# Design review: a minibinder for a dihydroneopterin aldolase/epimerase domain-containing protein

The target, from unclassified Alphaproteobacteria: MSYPAFYLVRISGIETDASIGIHGFEQAARQRLMVSVTLMVQPPTGPDDIASVVDYDFVREGVLAMVGARHFNLQEVLCGEILDLCLRQTGVLGAVVQTDKPDVYPRVAGVACRMGRLGHALGGFPWWTLPV

The starting binder, 94 residues long: MKKSVSYRKGNRKILVERIENPEDPDDDLIQVSIGVLDDEDEKLEVEYEILLEVKNIKDVDDVPIEEFLESFLIENAEEKVKEIEKLLKELLES

Predicted structure:
Amino acid sequence: MSYPAFYLVRISGIETDASIGIHGFEQAARQRLMVSVTLMVQPPTGPDDIASVVDYDFVREGVLAMVGARHFNLQEVLCGEILDLCLRQTGVLGAVVQTDKPDVYPRVAGVACRMGRLGHALGGFPWWTLPV
Amino acid sequence: MKKSVSYRKGNRKILVERIENPEDPDDDLIQVSIGVLDDEDEKLEVEYEILLEVKNIKDVDDVPIEEFLESFLIENAEEKVKEIEKLLKELLES
Repeated sequence: MSYPAFYLVRISGIETDASIGIHGFEQAARQRLMVSVTLMVQPPTGPDDIASVVDYDFVREGVLAMVGARHFNLQEVLCGEILDLCLRQTGVLGAVVQTDKPDVYPRVAGVACRMGRLGHALGGFPWWTLPV
Repeated sequence: MKKSVSYRKGNRKILVERIENPEDPDDDLIQVSIGVLDDEDEKLEVEYEILLEVKNIKDVDDVPIEEFLESFLIENAEEKVKEIEKLLKELLES
């Protein structure tokens, strides 16, 4: 079984100040939320030409804008919206996102949600095996 | 201690694993994978993963499990929370 060619782009550890969670203190104040994204991207179609390369700046900019726009009760809802953003970008064949609350529990380094989504070309690919 | 424990109901599966944290080798990573099985191949198609990173595996006992899991509940929340909590205890007891 073969998949079309792709390569990975990792945007790791986007630090945000998020309004996220179901507890009263979480709804009243922002907390640190680390966001990591791995994109599965189609290769460039020609020689070294910026027009043929996927521009990854949308990830950081989109994540920051999305987190700043409203409160999220659940990490997986935010993950789903980030995946939607990624899959709308031309050239992205799939994505994996992780959100991580590093400060929510004592002695716990983090509590994270990881989700993946595939476009048609990569349907069935085991995204959970990819790094974030 | 076991490396993994799981629960199945029909084609649905919850898998709890203790794995090495590639970002920090001094930390343990507990990964909860929730998904459905392909009936013919019994391969798990993961819907989402929940990750808990700790320095000492016993620190998981101090996490208020219901609060931890409520932030990740998508569907059939109460039942999934109970099963995940049960699997975490089983993982830690071995």

The site centres on the target strand from A109 to M115, which pairs with binder strand 4 through backbone hydrogen bonds. Binder helix 2 lies against target Y105, V111 and neighbouring residues. Target R107 and R114 form salt bridges with acidic binder side chains, while target W127 and W128 meet the start of strand 4.

All structures and binding effects here are computed, not measured. Each variant mutates the incumbent, the best binder so far.

## K55R, V81Y, K89D

With K55R, V81Y and K89D, computed binding goes down sharply. None of these loop and helix 3 positions has a stable target contact beforehand, and the variant cannot be placed reliably, so contacts leave the drop unexplained.

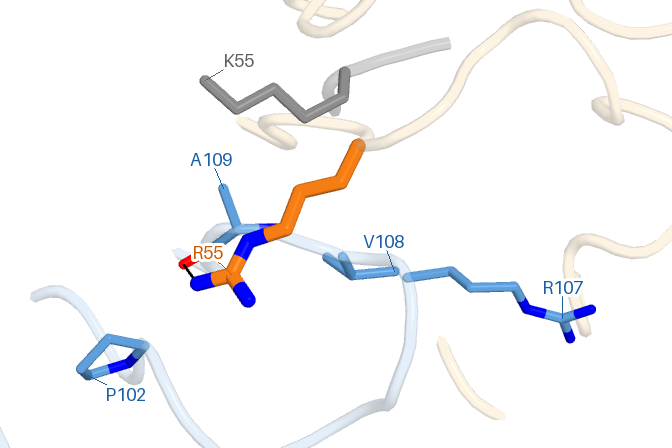
K55R near target P102, R107, V108 and A109, with the old side chain gray, the new one orange and target residues blue. In every panel, a dashed line is a polar contact in that particular model; only those that persist from model to model count as bonds in the text.

## Q31F, V54A, E67K

Q31F, V54A and E67K make the design far less likely to bind, by the model. Originally, Q31 hydrogen-bonds to target R114, V54 rests on target V108, and E67 meets target H23. No dependable complex emerges, and disturbing any of these contacts could be responsible.

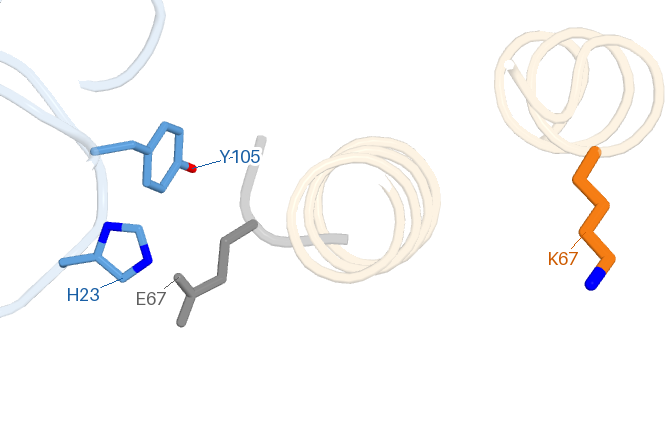
E67K near target H23 and Y105, overlaid on the earlier pose.

## E53R, K55R, V81Y

Computed binding goes up with E53R, K55R and V81Y, and this variant becomes the incumbent. Loop residue 53 keeps its backbone hydrogen bonds to target A109 and G110, R55 grazes target R107, and Y81 has no stable contact. Binder E67 shifts from target H23 to Y105. Two mutations recur from the first variant, so the contrast lies in adding E53R, keeping K89, or both.

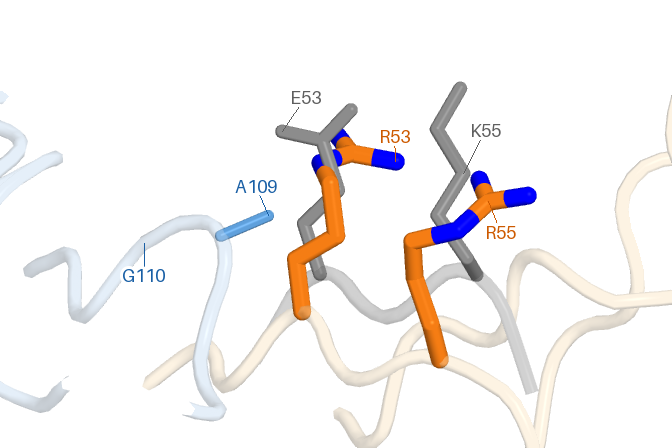
E53R and K55R with target A109 and G110.

## L44A, E45K, F72Y

L44A, E45K and F72Y send computed binding far down, leaving no reliable pose. In the incumbent, L44 and E45 lie by target W128, while F72 of helix 2 nestles among target Q75, E76 and V111 to C113. An added hydroxyl may fit poorly there, though the other mutations could also matter.

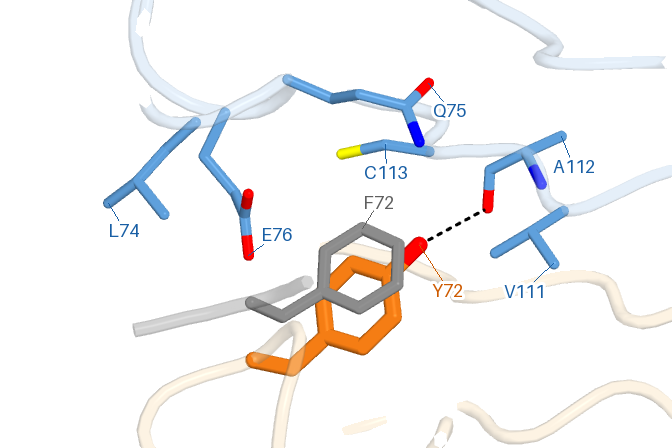
F72Y among target L74, Q75, E76, V111, A112 and C113.

## R12K, F68I, I74G

R12K, F68I and I74G leave computed binding about level, and the incumbent stays. In helix 2, I68 keeps the phenylalanine's contact with target V111 and adds Y105, suggesting that an aromatic ring is dispensable. G74 only brushes target L74, and K12 makes no lasting contact.

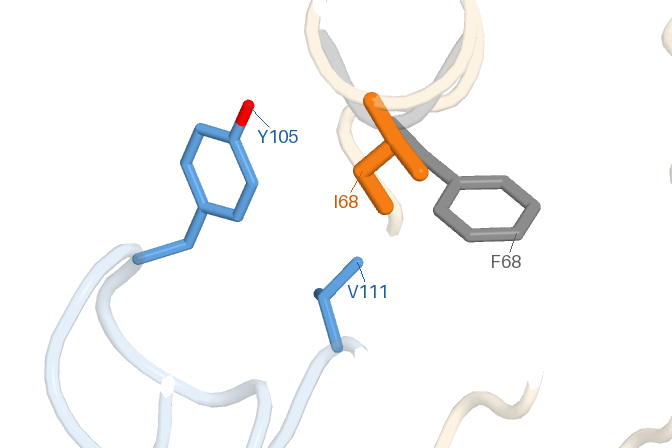
F68I beside target Y105 and V111.

## L15S, R53E

The variant carrying L15S and R53E is much less likely to bind, by the model, and has no trustworthy pose. Both arginine and glutamate at 53 have supported backbone pairing with target A109 and G110. Glutamate may be less suitable alongside R55 and Y81, as in the first variant, or replacing L15 in strand 2, outside the interface, may weaken the fold.

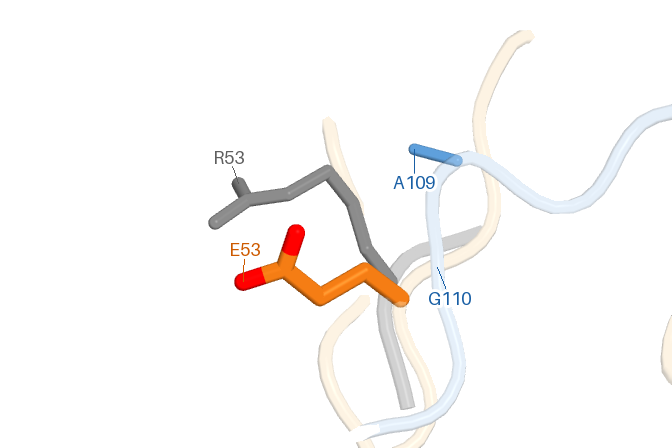
R53E beside target A109 and G110.

## Y48M, L52F, E70F

Computed binding is essentially unchanged by Y48M, L52F and E70F, so none is kept. On strand 4, M48 adds target E76 and C113 to its M115 contact, and F52 trades target V108 for V111. F70 loses a faint contact with target I22 and H23, and binder E67 leaves target Y105. Gains and losses may cancel.

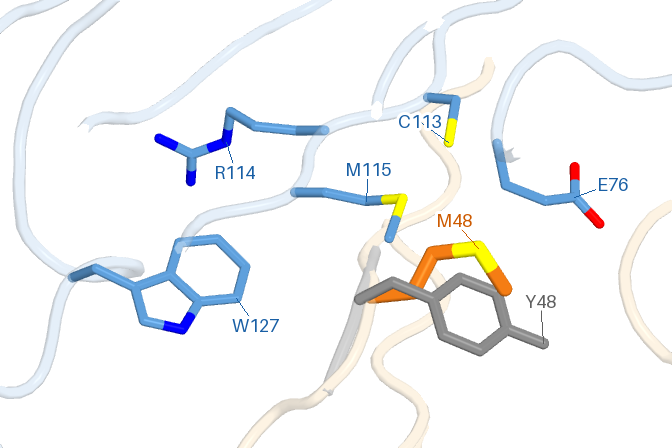
Y48M with target E76, C113, R114, M115 and W127.

## F68H, F72Y

With F68H and F72Y, computed binding goes down. H68 still touches target V111, but Y72 holds none of the phenylalanine's contacts. Making both helix 2 side chains more polar probably suits this largely nonpolar patch poorly.

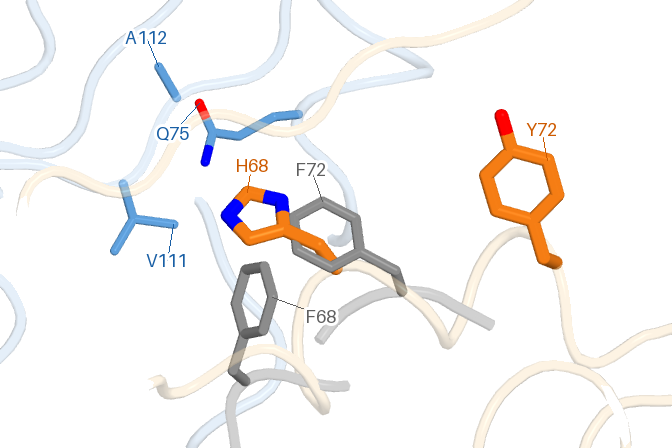
F72Y and F68H near target Q75, V111 and A112, with the old binder overlaid on the new pose.

## E49T, E70Q

E49T and E70Q bring computed binding down steeply. On strand 4, T49 retains the backbone bond to target R114 but loses the glutamate's salt bridge and packing. Position 70 still skims target I22 and H23, and binder F72 loses target Q75. The missing charge pair is the likeliest cause, though it is not tested alone.

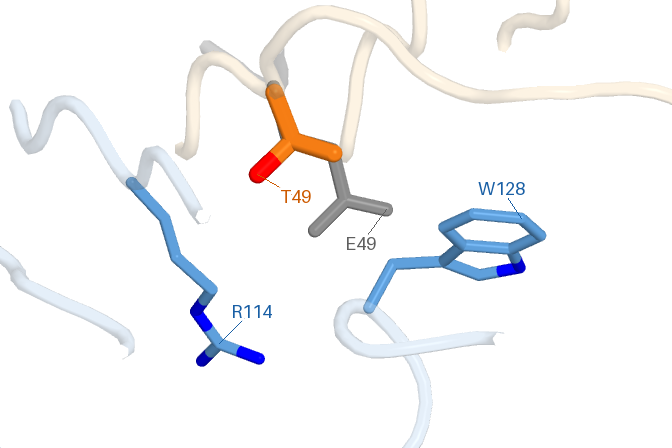
E49T with target R114 and W128.

## V46L, E47R, L51E

By the model, V46L, E47R and L51E leave the design far less likely to bind, with no credible placement. Beforehand, V46 lies against target W127 and W128, E47 grazes W127, and L51 pairs with target A112. Altering bulk and charge together may disrupt the fit of strand 4.

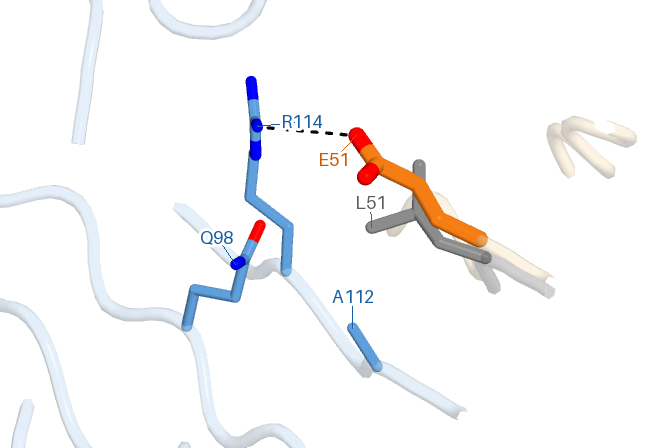
L51E near target Q98, A112 and R114.

## E70Q, F72Y, L73A

Computed binding falls with E70Q, F72Y and L73A. Q70 settles against target I22, and A73 still meets target L74. Y72 gains a hydrogen bond to the backbone of target A112 but gives up Q75 and E76. All three variants with Y72 fare worse, suggesting a preference for phenylalanine, although each carries other mutations.

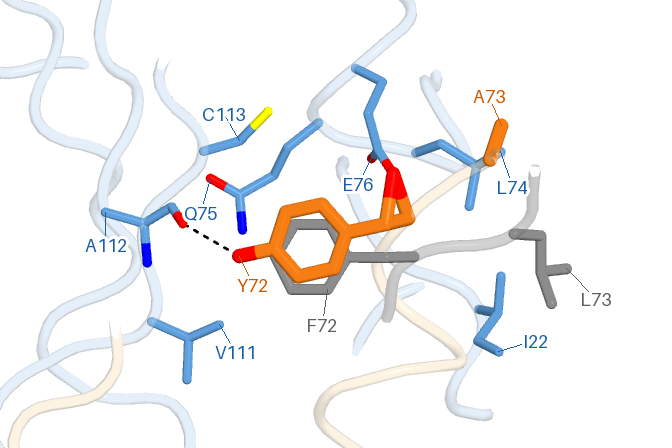
F72Y and L73A with target I22, L74 to E76 and V111 to C113.

## L52R, S71D

L52R and S71D make binding much less likely, by the model, and no convincing complex forms. The incumbent's L52 covers target V108, while S71 lightly touches several target residues, including E76. Burying a charge at 52, or bringing an aspartate near that glutamate, could be costly.

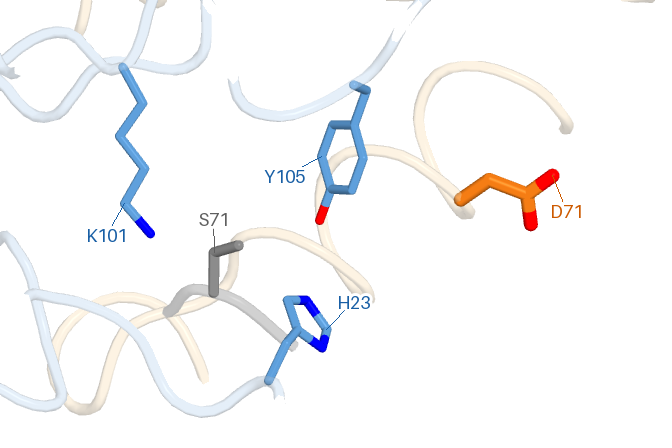
S71D near target H23, K101 and Y105, overlaid on the earlier pose.

## D39S, I57P, F68I

With D39S, I57P and F68I, computed binding goes up, giving a new incumbent. I68 again reaches target Y105 as well as V111, and binder L52 moves from target V108 to V111. Neither loop position 39 nor helix 1 position 57 has a stable contact before or after. Since F68I also appears in a neutral variant, these two may contribute indirectly.

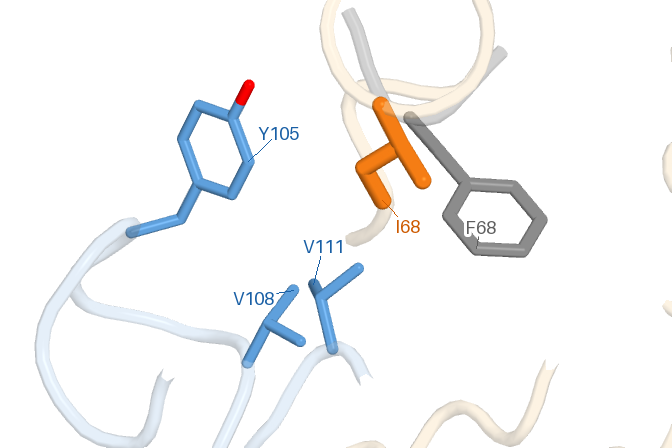
F68I with target Y105, V108 and V111.

## L51I, V54Y

L51I and V54Y lower computed binding. I51 keeps its backbone bond to target A112 but leans on R114 instead, and Y54 meets target V108 where valine grazed R107. The binder shifts, gaining some contacts while P64 and E67 lose interactions with target Y105, which may outweigh the gains.

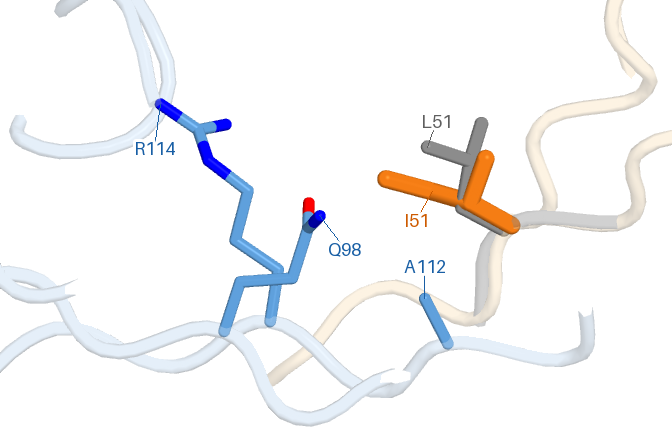
L51I beside target Q98, A112 and R114.

## K13E, K43D, V54Y

The K13E, K43D and V54Y variant is less likely to bind, by the model. None of the new side chains holds a target contact, and binder E67 lets go of target Y105. A bulky ring in the loop or the added negative charge could act indirectly.

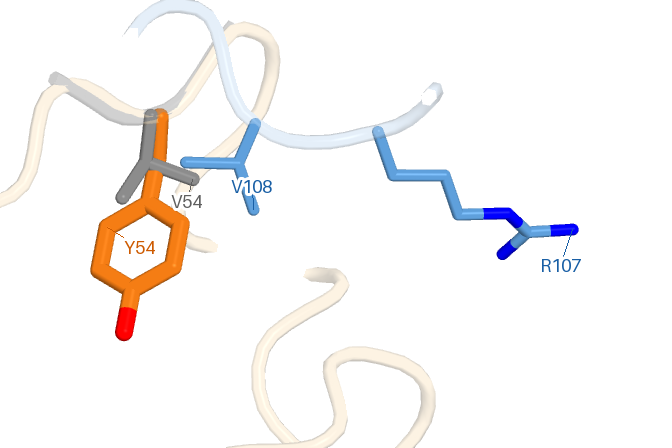
V54Y near target R107 and V108.

## E47L, V54Y, E85A

Computed binding goes down with E47L, V54Y and E85A. L47 only skims target M115 and W127, Y54 brushes target R107 and V108, and position 85 stays outside the interface. Binder D59 even gains a salt bridge to target R107, so contacts explain little. V54Y, shared by three declining variants, is a plausible suspect.

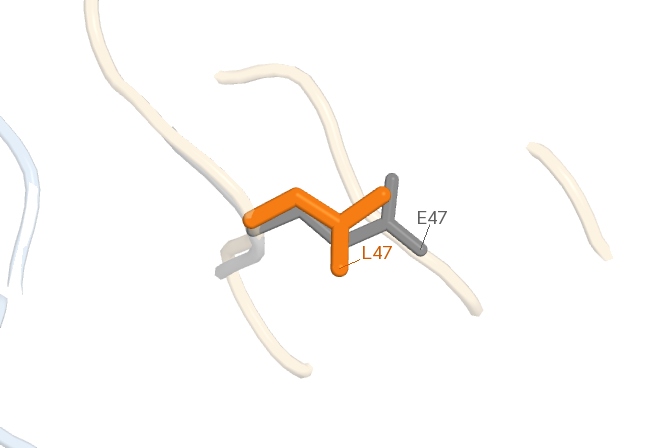
E47L on the binder, with no target residue near enough to draw.

## I50N, L51I, E85A

I50N, L51I and E85A make the design less likely to bind, by the model. N50 exchanges a light touch on target A112 for a hydrogen bond to target E76. I51 keeps only its backbone bond to target A112, and binder F72 loses target C113. The new polar contact may not repay the lost packing.

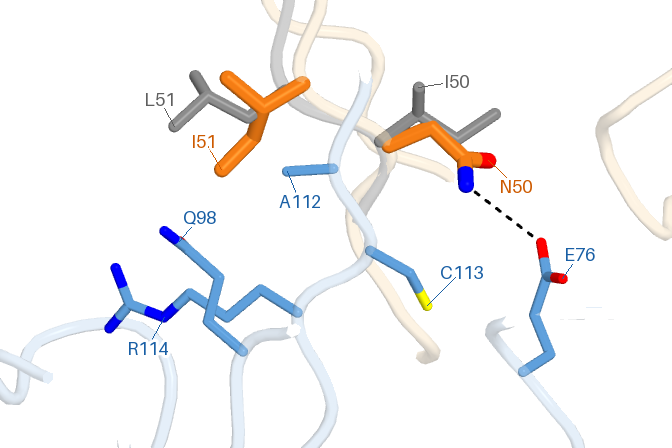
L51I and I50N with target E76, Q98 and A112 to R114.

## E45L, L51A

With E45L and L51A, computed binding goes up greatly, and this variant becomes the incumbent. Strand 4 slides by two residues: position 51 now pairs with target A109 and G110, E49 takes over target A112, and E47 pairs with target R114. Both glutamates form salt bridges with that arginine. Position 45 leaves target W128 and merely brushes M115 and W127, while binder L44 replaces V46 against both tryptophans. The new register plausibly explains the gain, but neither mutation is tested alone.

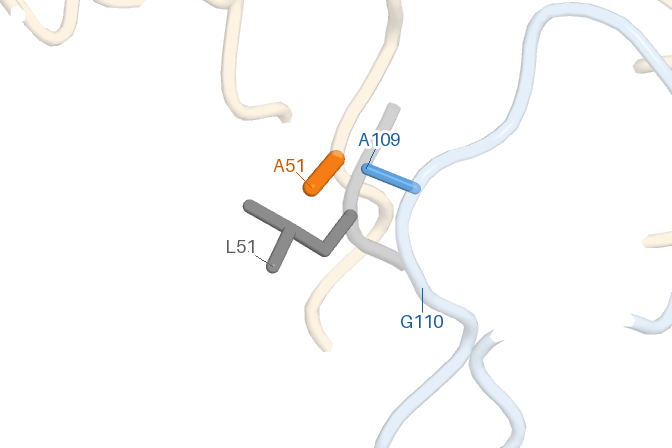
L51A with target A109 and G110, the old binder overlaid on the new pose.

## The design with D39S, E45L, L51A, E53R, K55R, I57P, F68I and V81Y

The best design overall: MKKSVSYRKGNRKILVERIENPEDPDDDLIQVSIGVLDSEDEKLLVEYEIALRVRNPKDVDDVPIEEILESFLIENAEEKYKEIEKLLKELLES

By the model, it is far more likely to bind than the start, and its interface is predicted with confidence.

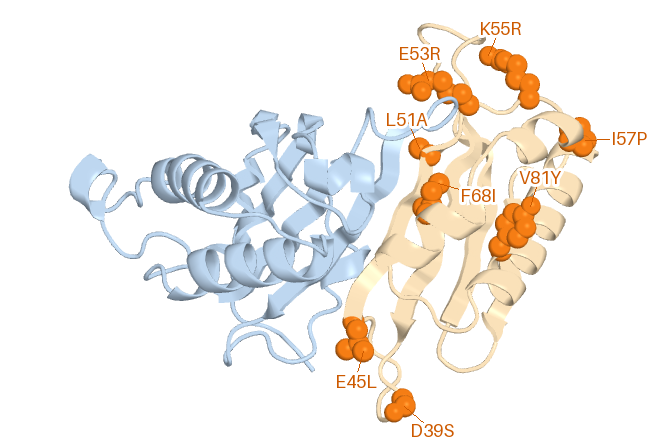
The whole final complex, with the target pale blue, the binder pale orange and side chains that differ from the start as orange spheres.

## What this target wants

The predictions favor a binder strand paired along target R107 to R114 through the backbones of positions 47, 49, 51 and 53, with a small alanine at 51 in the best register. Acidic side chains meet the target's arginines: binder E47 and E49 at R114, and binder D59 and D62 at R107.

They also favor nonpolar packing around that strand: L44 on target W127 and W128, V46 on target M115, L52 on target V108, and I68 and F72 on target V111. Binder P64, E67 and I68 surround target Y105, and binder Y48 hydrogen-bonds to target E76.

The predictions argue against tyrosine at 54 or 72, isoleucine at 51, charges at 51, 52 or 71, and losing the acid at 49. These cautions come from combined mutations made before the strand slides, so each remains an inference.